# Side-chain replacements at a nanobody–thioredoxin interface

A tryptophan in a surface loop was the landmark of the site examined on this Bacteroidales thioredoxin. Nearby lay the end of a helix and a β-strand, and a nanobody (VHH) reached across all three. The structures and effects on binding described here all came from a prediction model and should be read as plausible estimates, not measurements.

Target sequence: MPVIHLSEKEFSEKVVNIETISSQWKYKGDKPALIDFFATWCGPCKALSPILEELAEEYKDRIYIYKIDVDKEEKLSEIFGIRTVPTLLFSPLKGDPYMTSGVIPKHELKKKIEEILLK

Starting nanobody: ELQLVESGGGLVQAGGSLTVSCAASGRTLSDYVMGWSRQAPGKERELVAGIVTELFILYADSVKGRFTISRDNAKNTLYLQMNSLKPEDTAMYYCAAQDLDTISFSDLDRYDYWGQGTQVTVSG

Predicted starting complex, target first:
Amino acid sequence: MPVIHLSEKEFSEKVVNIETISSQWKYKGDKPALIDFFATWCGPCKALSPILEELAEEYKDRIYIYKIDVDKEEKLSEIFGIRTVPTLLFSPLKGDPYMTSGVIPKHELKKKIEEILLK
Amino acid sequence: ELQLVESGGGLVQAGGSLTVSCAASGRTLSDYVMGWSRQAPGKERELVAGIVTELFILYADSVKGRFTISRDNAKNTLYLQMNSLKPEDTAMYYCAAQDLDTISFSDLDRYDYWGQGTQVTVSG
Repeated sequence: MPVIHLSEKEFSEKVVNIETISSQWKYKGDKPALIDFFATWCGPCKALSPILEELAEEYKDRIYIYKIDVDKEEKLSEIFGIRTVPTLLFSPLKGDPYMTSGVIPKHELKKKIEEILLK
Repeated sequence: ELQLVESGGGLVQAGGSLTVSCAASGRTLSDYVMGWSRQAPGKERELVAGIVTELFILYADSVKGRFTISRDNAKNTLYLQMNSLKPEDTAMYYCAAQDLDTISFSDLDRYDYWGQGTQVTVSG
């Protein structure tokens, strides 16, 4: 599947229930997820987008790659304290999420996918 | 520069409750990922709870359901409410902060700001 855009409702269904997130991170998916918080006006976000499409194909069947428009999904941005875009959230099958702001090179992004999501 | 001062530690009987506080100065604590860690004698320091926003919080498994992290942005103060205390909760409790640009709750090396600690002793 290609990169999938999520609404707040879809995030709650596919990633974590936002009403219970304050008690624990209980990831709901059957594969680890990489989530890109972006804005349509954001130049670095536009540069990251084709990289995410490449990774979605490269890691097909092993991870999900999602995108969240911070202007459309203001509640999610508030929950996660998103102050800059792009911001990447890594949700492994088990354990704590990891979040990082800014664009990183594709090879570093692959390294984080391998270390955080696939290990 | 962000400075952190803990208070509220003490001696409490098992099953009891205690709240520890962390007063922040120099910077606004809402600009950071805040956390509580603890270190028991002879043990490694471990994360107890972390907070990014009031809706994005993480607890260590050993304290889930018993401890509550919170903050009061108007007072620039972080809290840890500890209920149903056990002797194994005996430790020095430290307030800590990491920058918001990379968030890894359990990676203590990412916390650049630390308080001096407050002792909590739970007698059986």

Numbering runs sequentially along each chain, without an antibody scheme. Every replacement was made in the nanobody, and each mutant was compared with the parent, the best design up to that point.

## 1. D31→E + F56→M + I103→Q

In the starting design, D31 of CDR1 formed a salt bridge with target R83, and F56 of CDR2 lay against target W25, F80 and P97. In CDR3, I103 rested on target M99 and shared a backbone hydrogen bond with it. Predicted affinity decreased sharply when all three were replaced. The mutant could not be placed reliably, so no contacts could identify the cause, although putting a polar amide beside the methionine may have contributed.

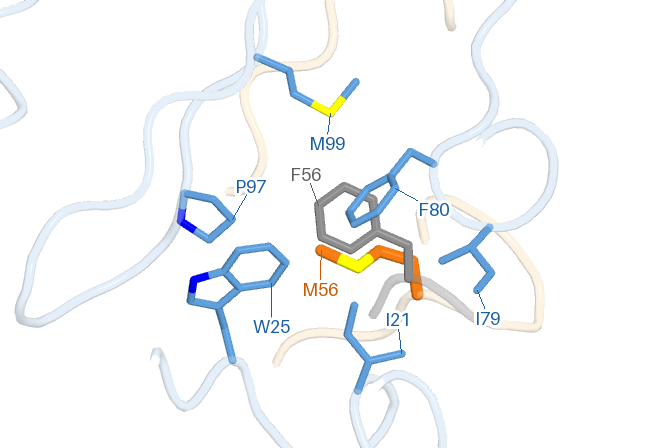
F56→M near target W25, F80 and P97, with the old side chain in gray, the new one in orange and target residues in blue. These views use one predicted model apiece and draw its polar contacts as dashes; the text follows the consensus of the predictions, so the two can differ.

## 2. T53→L + D101→H + I103→F

T53 in CDR2 was hydrogen-bonded to the backbone of target I79, while D101 and I103 in CDR3 paired with the backbones of target S101 and M99. The modelled interaction became much weaker, leaving no dependable binding geometry. Leucine lacks the threonine hydroxyl, which suggested one explanation, but either new ring could also have interfered.

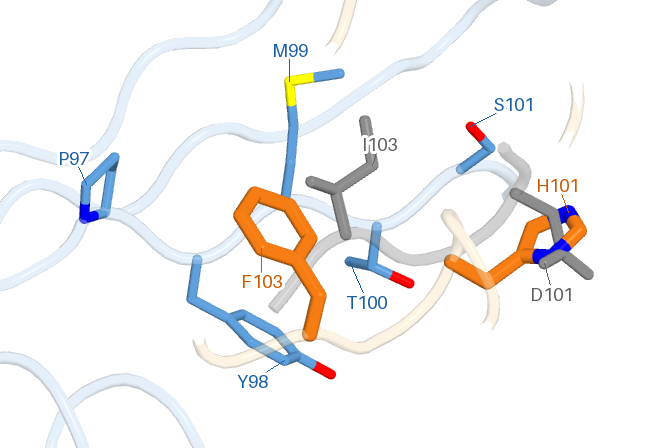
I103→F and D101→H beside target residues P97 to S101.

## 3. D101→N

This replacement removed the charge from nanobody D101, whose backbone was bonded to that of target S101. Predicted affinity was essentially unchanged, and the parent was retained. Asparagine kept the bond, although nanobody S106 lost its hydrogen bond to target D96. A contact made through the main chain apparently had little need of a carboxylate.

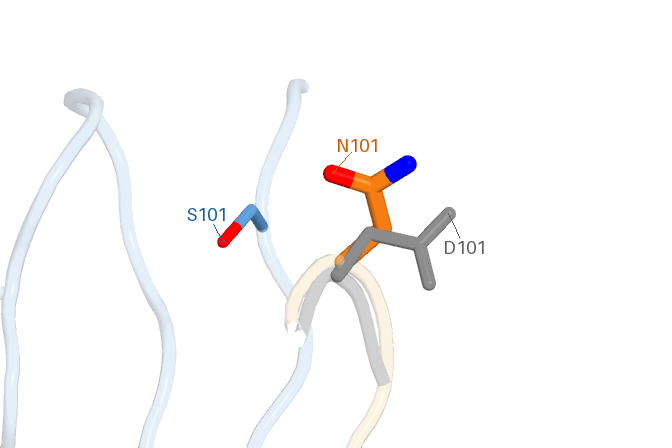
D101→N opposite target S101.

## 4. T53→M + D101→L + T102→L

Three polar residues became hydrophobic. T53 and D101 had bonded to the target backbone at I79 and S101, and T102 in CDR3 had leaned on target Y98 while hydrogen-bonding to target T100. The combination was expected to reduce affinity greatly. No credible complex emerged. Lost hydroxyl groups or added bulk might have been responsible, but the replacements could not be judged separately.

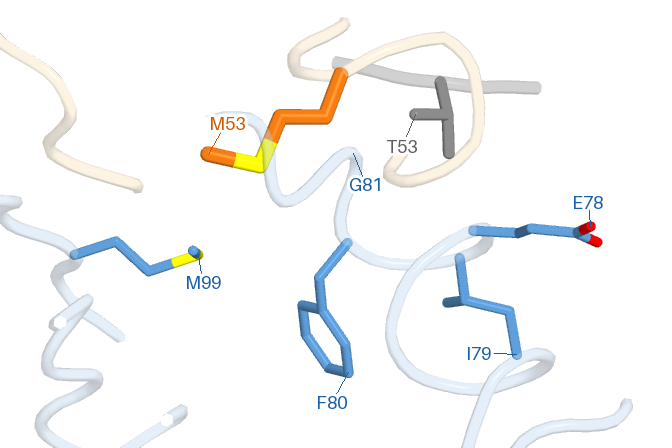
T53→M beside target E78, I79, F80, G81 and M99.

## 5. D101→S

The aspartate paired with the backbone of target S101 was next shortened to serine. The modelled interaction stayed about as strong, so the parent stood. The pairing survived, and nanobody T53 and F56 gained packing against target I79 and M99, respectively. Small polar side chains seemed interchangeable here.

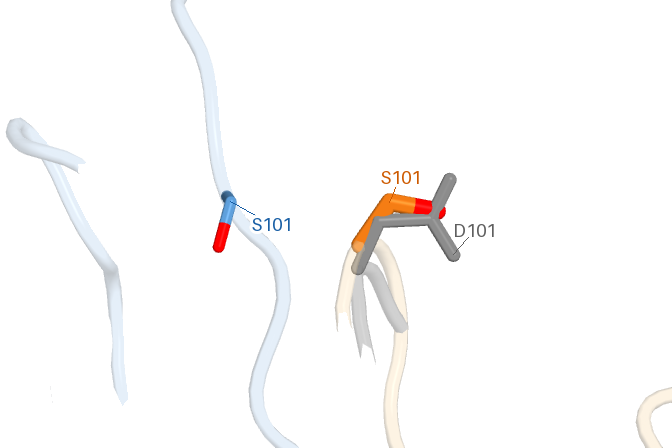
Nanobody D101→S opposite the target's S101.

## 6. D112→A

D112, late in CDR3, had no persistent contact with the target. Trimming it to alanine left predicted affinity about level, and the replacement was not kept. Alanine also stayed out of the interface, which probably explained the indifference, although nanobody F56 picked up a contact with target I21.

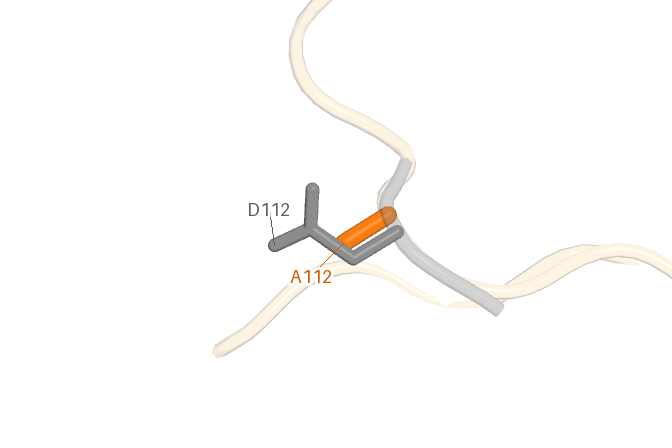
D112→A, with no target residue close enough to be drawn.

## 7. L55→G + I57→A + I103→W

Two CDR2 side chains were cut back: L55, which lay against target I79, and I57, which lay against target S22. Meanwhile I103, on target M99, was enlarged. Predicted affinity increased, and this mutant became the parent.

G55 only grazed the target, but A57 formed backbone hydrogen bonds with target I21 and S23 while still touching S22. W103 preserved the backbone bond to target M99 and covered both that residue and P97. Nanobody T53, F56 and L58 gained packing against target I79, I21 and Q24, respectively, whereas S104 eased away from target Y98. Smaller side chains may have let CDR2 approach the target loop, and the indole offered a broader hydrophobic face, but no single replacement could be credited.

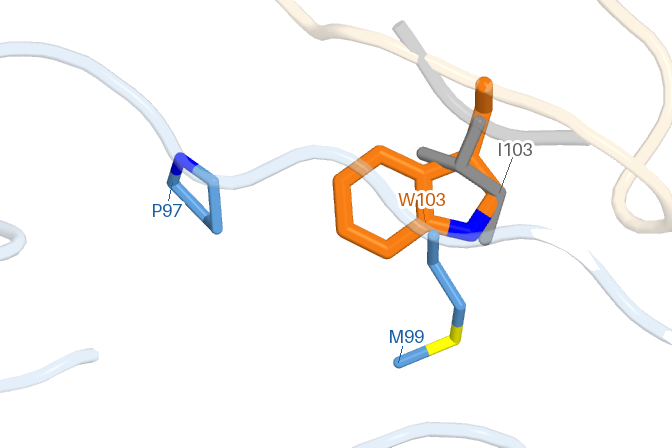
I103→W beside target P97 and M99.

## 8. F105→I

F105 in CDR3 made only glancing contact with target D96. With isoleucine in its place the modelled interaction grew stronger, and the replacement was carried forward. I105 had no lasting target contact, and nanobody A57 lost its packing against target S22, so the contacts did not explain the gain.

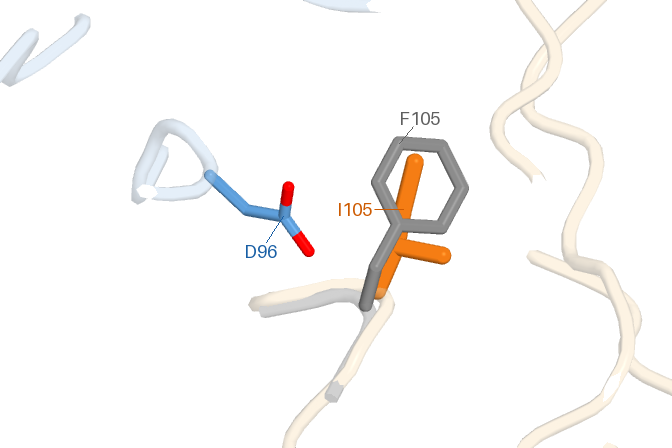
F105→I near target D96.

## 9. S104→R

The neighbouring CDR3 residue, S104, merely brushed target P97 and Y98. Arginine was expected to enhance affinity, and it passed into the parent. R104 formed a salt bridge with target D96, hydrogen-bonded to its backbone and lay along target Y98. The backbone of nanobody I105 also bonded to D96, and F56 gained packing against target P97. Arginine probably suited this spot because its long stem could cover the tyrosine while its positive tip reached the aspartate.

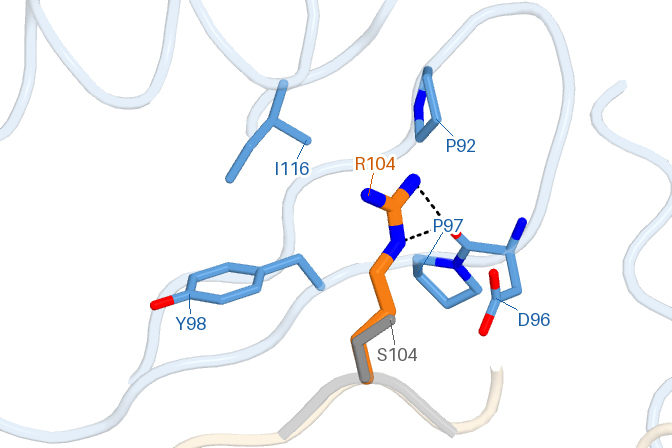
S104→R among target P92, D96, P97, Y98 and I116.

## 10. T53→F + A57→Y + L58→Q

All three positions lay in CDR2. T53 touched and hydrogen-bonded to target I79, A57 paired with the backbone of target I21 and S23, and L58 rested against target Q24, W25 and D96. A large decrease in predicted affinity followed.

F53 lay against target F80 and G81 without the hydrogen bond, Y57 touched target S22 without the backbone pairing, and Q58 no longer reached target W25. Nanobody S30 and L100 also lost contact with target R83, as did Y59 with target S23. Such scattered losses suggested that the nanobody had shifted. Every mutant with a larger residue at position 53 had fared badly, though always with other replacements present.

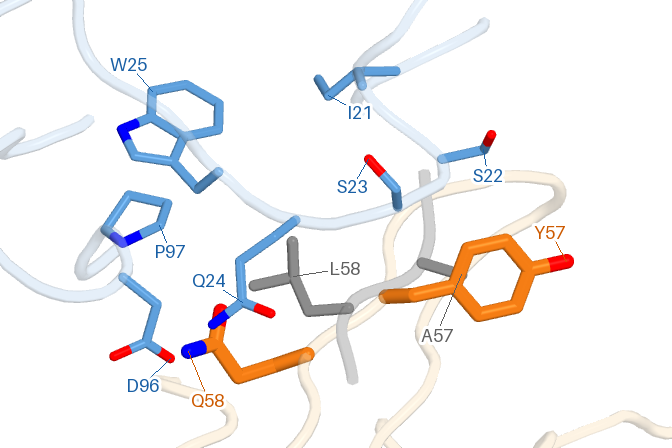
L58→Q and A57→Y near target residues I21 to W25, D96 and P97.

## 11. F56→M

Nanobody F56, which sat among target I21, W25, F80 and P97, was now replaced alone. Predicted affinity hardly moved, and phenylalanine was retained. Methionine reached the same residues except I21, and nanobody R104 gained contact with target P97. A flexible hydrophobic chain could apparently stand in for the ring. This made F56→M a less likely cause of the decrease in mutant 1, although the parents differed.

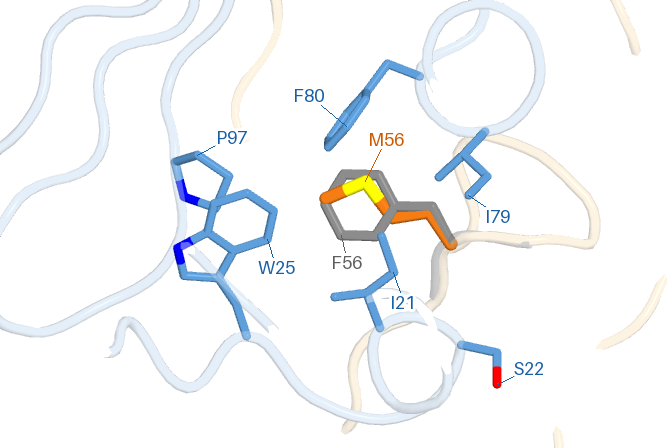
F56→M among target I21, W25, F80 and P97.

## 12. W103→D

Nanobody W103 covered the side chain of target M99 and bonded to its backbone. Aspartate made the modelled interaction far weaker, and no trustworthy arrangement of the complex remained. A short, charged group would supply little hydrophobic surface and be costly to bury beside methionine. Hydrophobicity was no guarantee, however, since phenylalanine here had been part of the much weaker mutant 2.

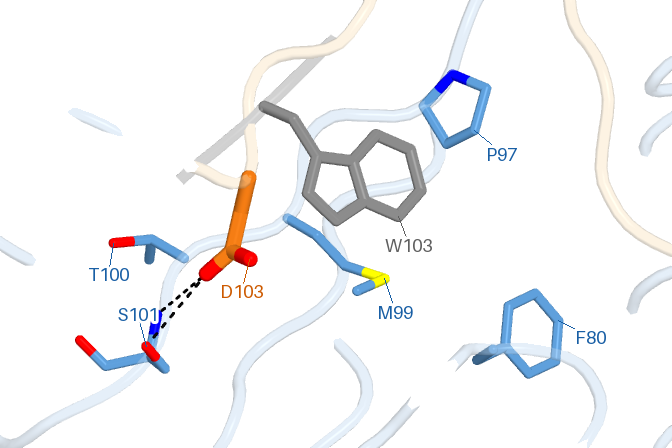
W103→D near target F80, P97, M99, T100 and S101.

## 13. A57→S + Y59→H + R104→T

In CDR2, A57 was bonded to the backbone of target I21 and S23, and Y59 leaned on S23. In CDR3, R104 engaged target D96 and Y98. Together the replacements were expected to reduce affinity, and none was kept.

H59 gained a backbone bond with target S23, but S57 and T104 only skimmed the surface. Nanobody I105 lost its bond to target D96, and F56 its contact with target P97. Loss of the salt bridge, of the pairing at position 57, or of both could have accounted for the decrease.

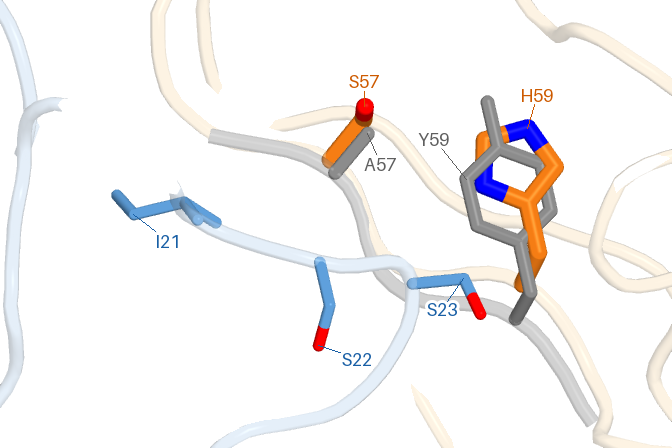
A57→S and Y59→H beside target I21, S22 and S23.

## 14. T102→N

Nanobody T102 touched target Y98 and T100 and hydrogen-bonded to the latter. Asparagine brought no appreciable change in predicted affinity, and the parent stood. N102 stayed against Y98 and hydrogen-bonded to it instead. Nanobody S30 and D101 lost hydrogen bonds to target R83 and S101, while D101 and W103 gained packing against target S101 and P97. These exchanges appeared to cancel.

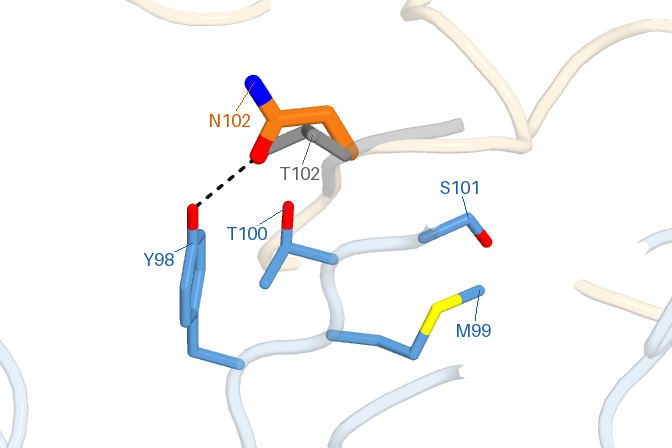
T102→N along target Y98, M99, T100 and S101.

## 15. A57→Y

Nanobody A57, which touched target S22 and paired with the backbone on either side of it, was enlarged on its own. The modelled interaction was comparable to the parent's, and alanine remained. Tyrosine kept only the S22 contact, and nanobody Y59 left target S23, but R104 gained packing against target D96 and P97. The backbone pairing thus seemed dispensable, and the decrease in mutant 10 more likely arose from T53→F, L58→Q or the combination of replacements.

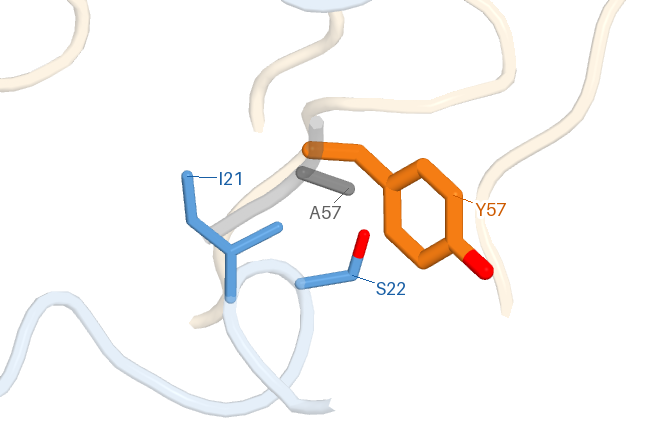
A57→Y beside target I21 and S22.

## 16. R104→L

Nanobody R104 combined a salt bridge and hydrogen bond to target D96 with packing along target Y98. Predicted affinity decreased with leucine. L104 still touched both residues but could make neither polar interaction, and nanobody I105 and S106 lost their backbone bonds to D96. Target P97 gained contact with nanobody W103 and lost it with F56. Packing alone apparently could not match the charged tip of arginine, in keeping with the results for serine and threonine.

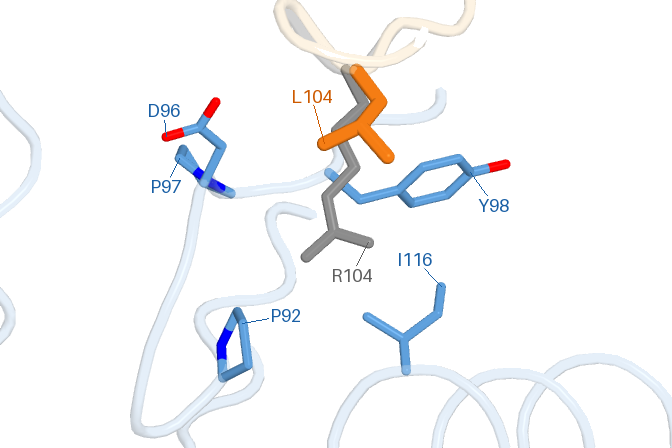
R104→L among target P92, D96, P97, Y98 and I116.

## The resulting design and the target's preferences

The best design overall was mutant 9, carrying L55→G + I57→A + I103→W + S104→R + F105→I. Its predicted affinity was far above that of the starting nanobody, and its interface was modelled with confidence.

Final nanobody: ELQLVESGGGLVQAGGSLTVSCAASGRTLSDYVMGWSRQAPGKERELVAGIVTEGFALYADSVKGRFTISRDNAKNTLYLQMNSLKPEDTAMYYCAAQDLDTWRISDLDRYDYWGQGTQVTVSG

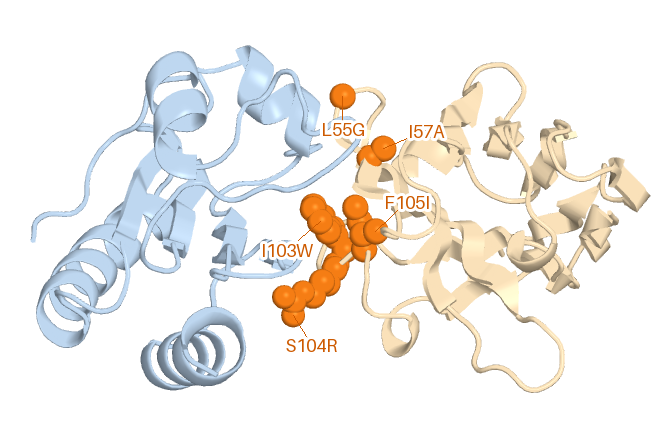
The whole final complex, with the target in pale blue, the nanobody in pale orange and side chains that differ from the start as orange spheres.

The predictions favored a CDR3 that paired with the target strand at M99 and S101. The clearest preferences were for a hydrophobic residue at nanobody position 103, tryptophan in the best design, over target M99, and for arginine at 104 against target D96 and Y98. Small polar residues sufficed at nanobody positions 101 and 102, and isoleucine was preferred to phenylalanine at 105 for no evident reason.

In CDR2, the favored design placed a hydrophobic side chain at 56 against target W25, F80 and P97, with methionine serving about as well as phenylalanine. It kept T53 bonded to target I79 and L58 against target W25, while D31 in CDR1 paired with target R83. Glycine at 55 and alanine at 57 were favored as a set with W103, though 57 also accepted tyrosine.

The predictions argued most directly against aspartate at nanobody position 103 and against giving up the arginine at 104. They also cautioned against bulky hydrophobic residues at 53, although that evidence came only from combined replacements.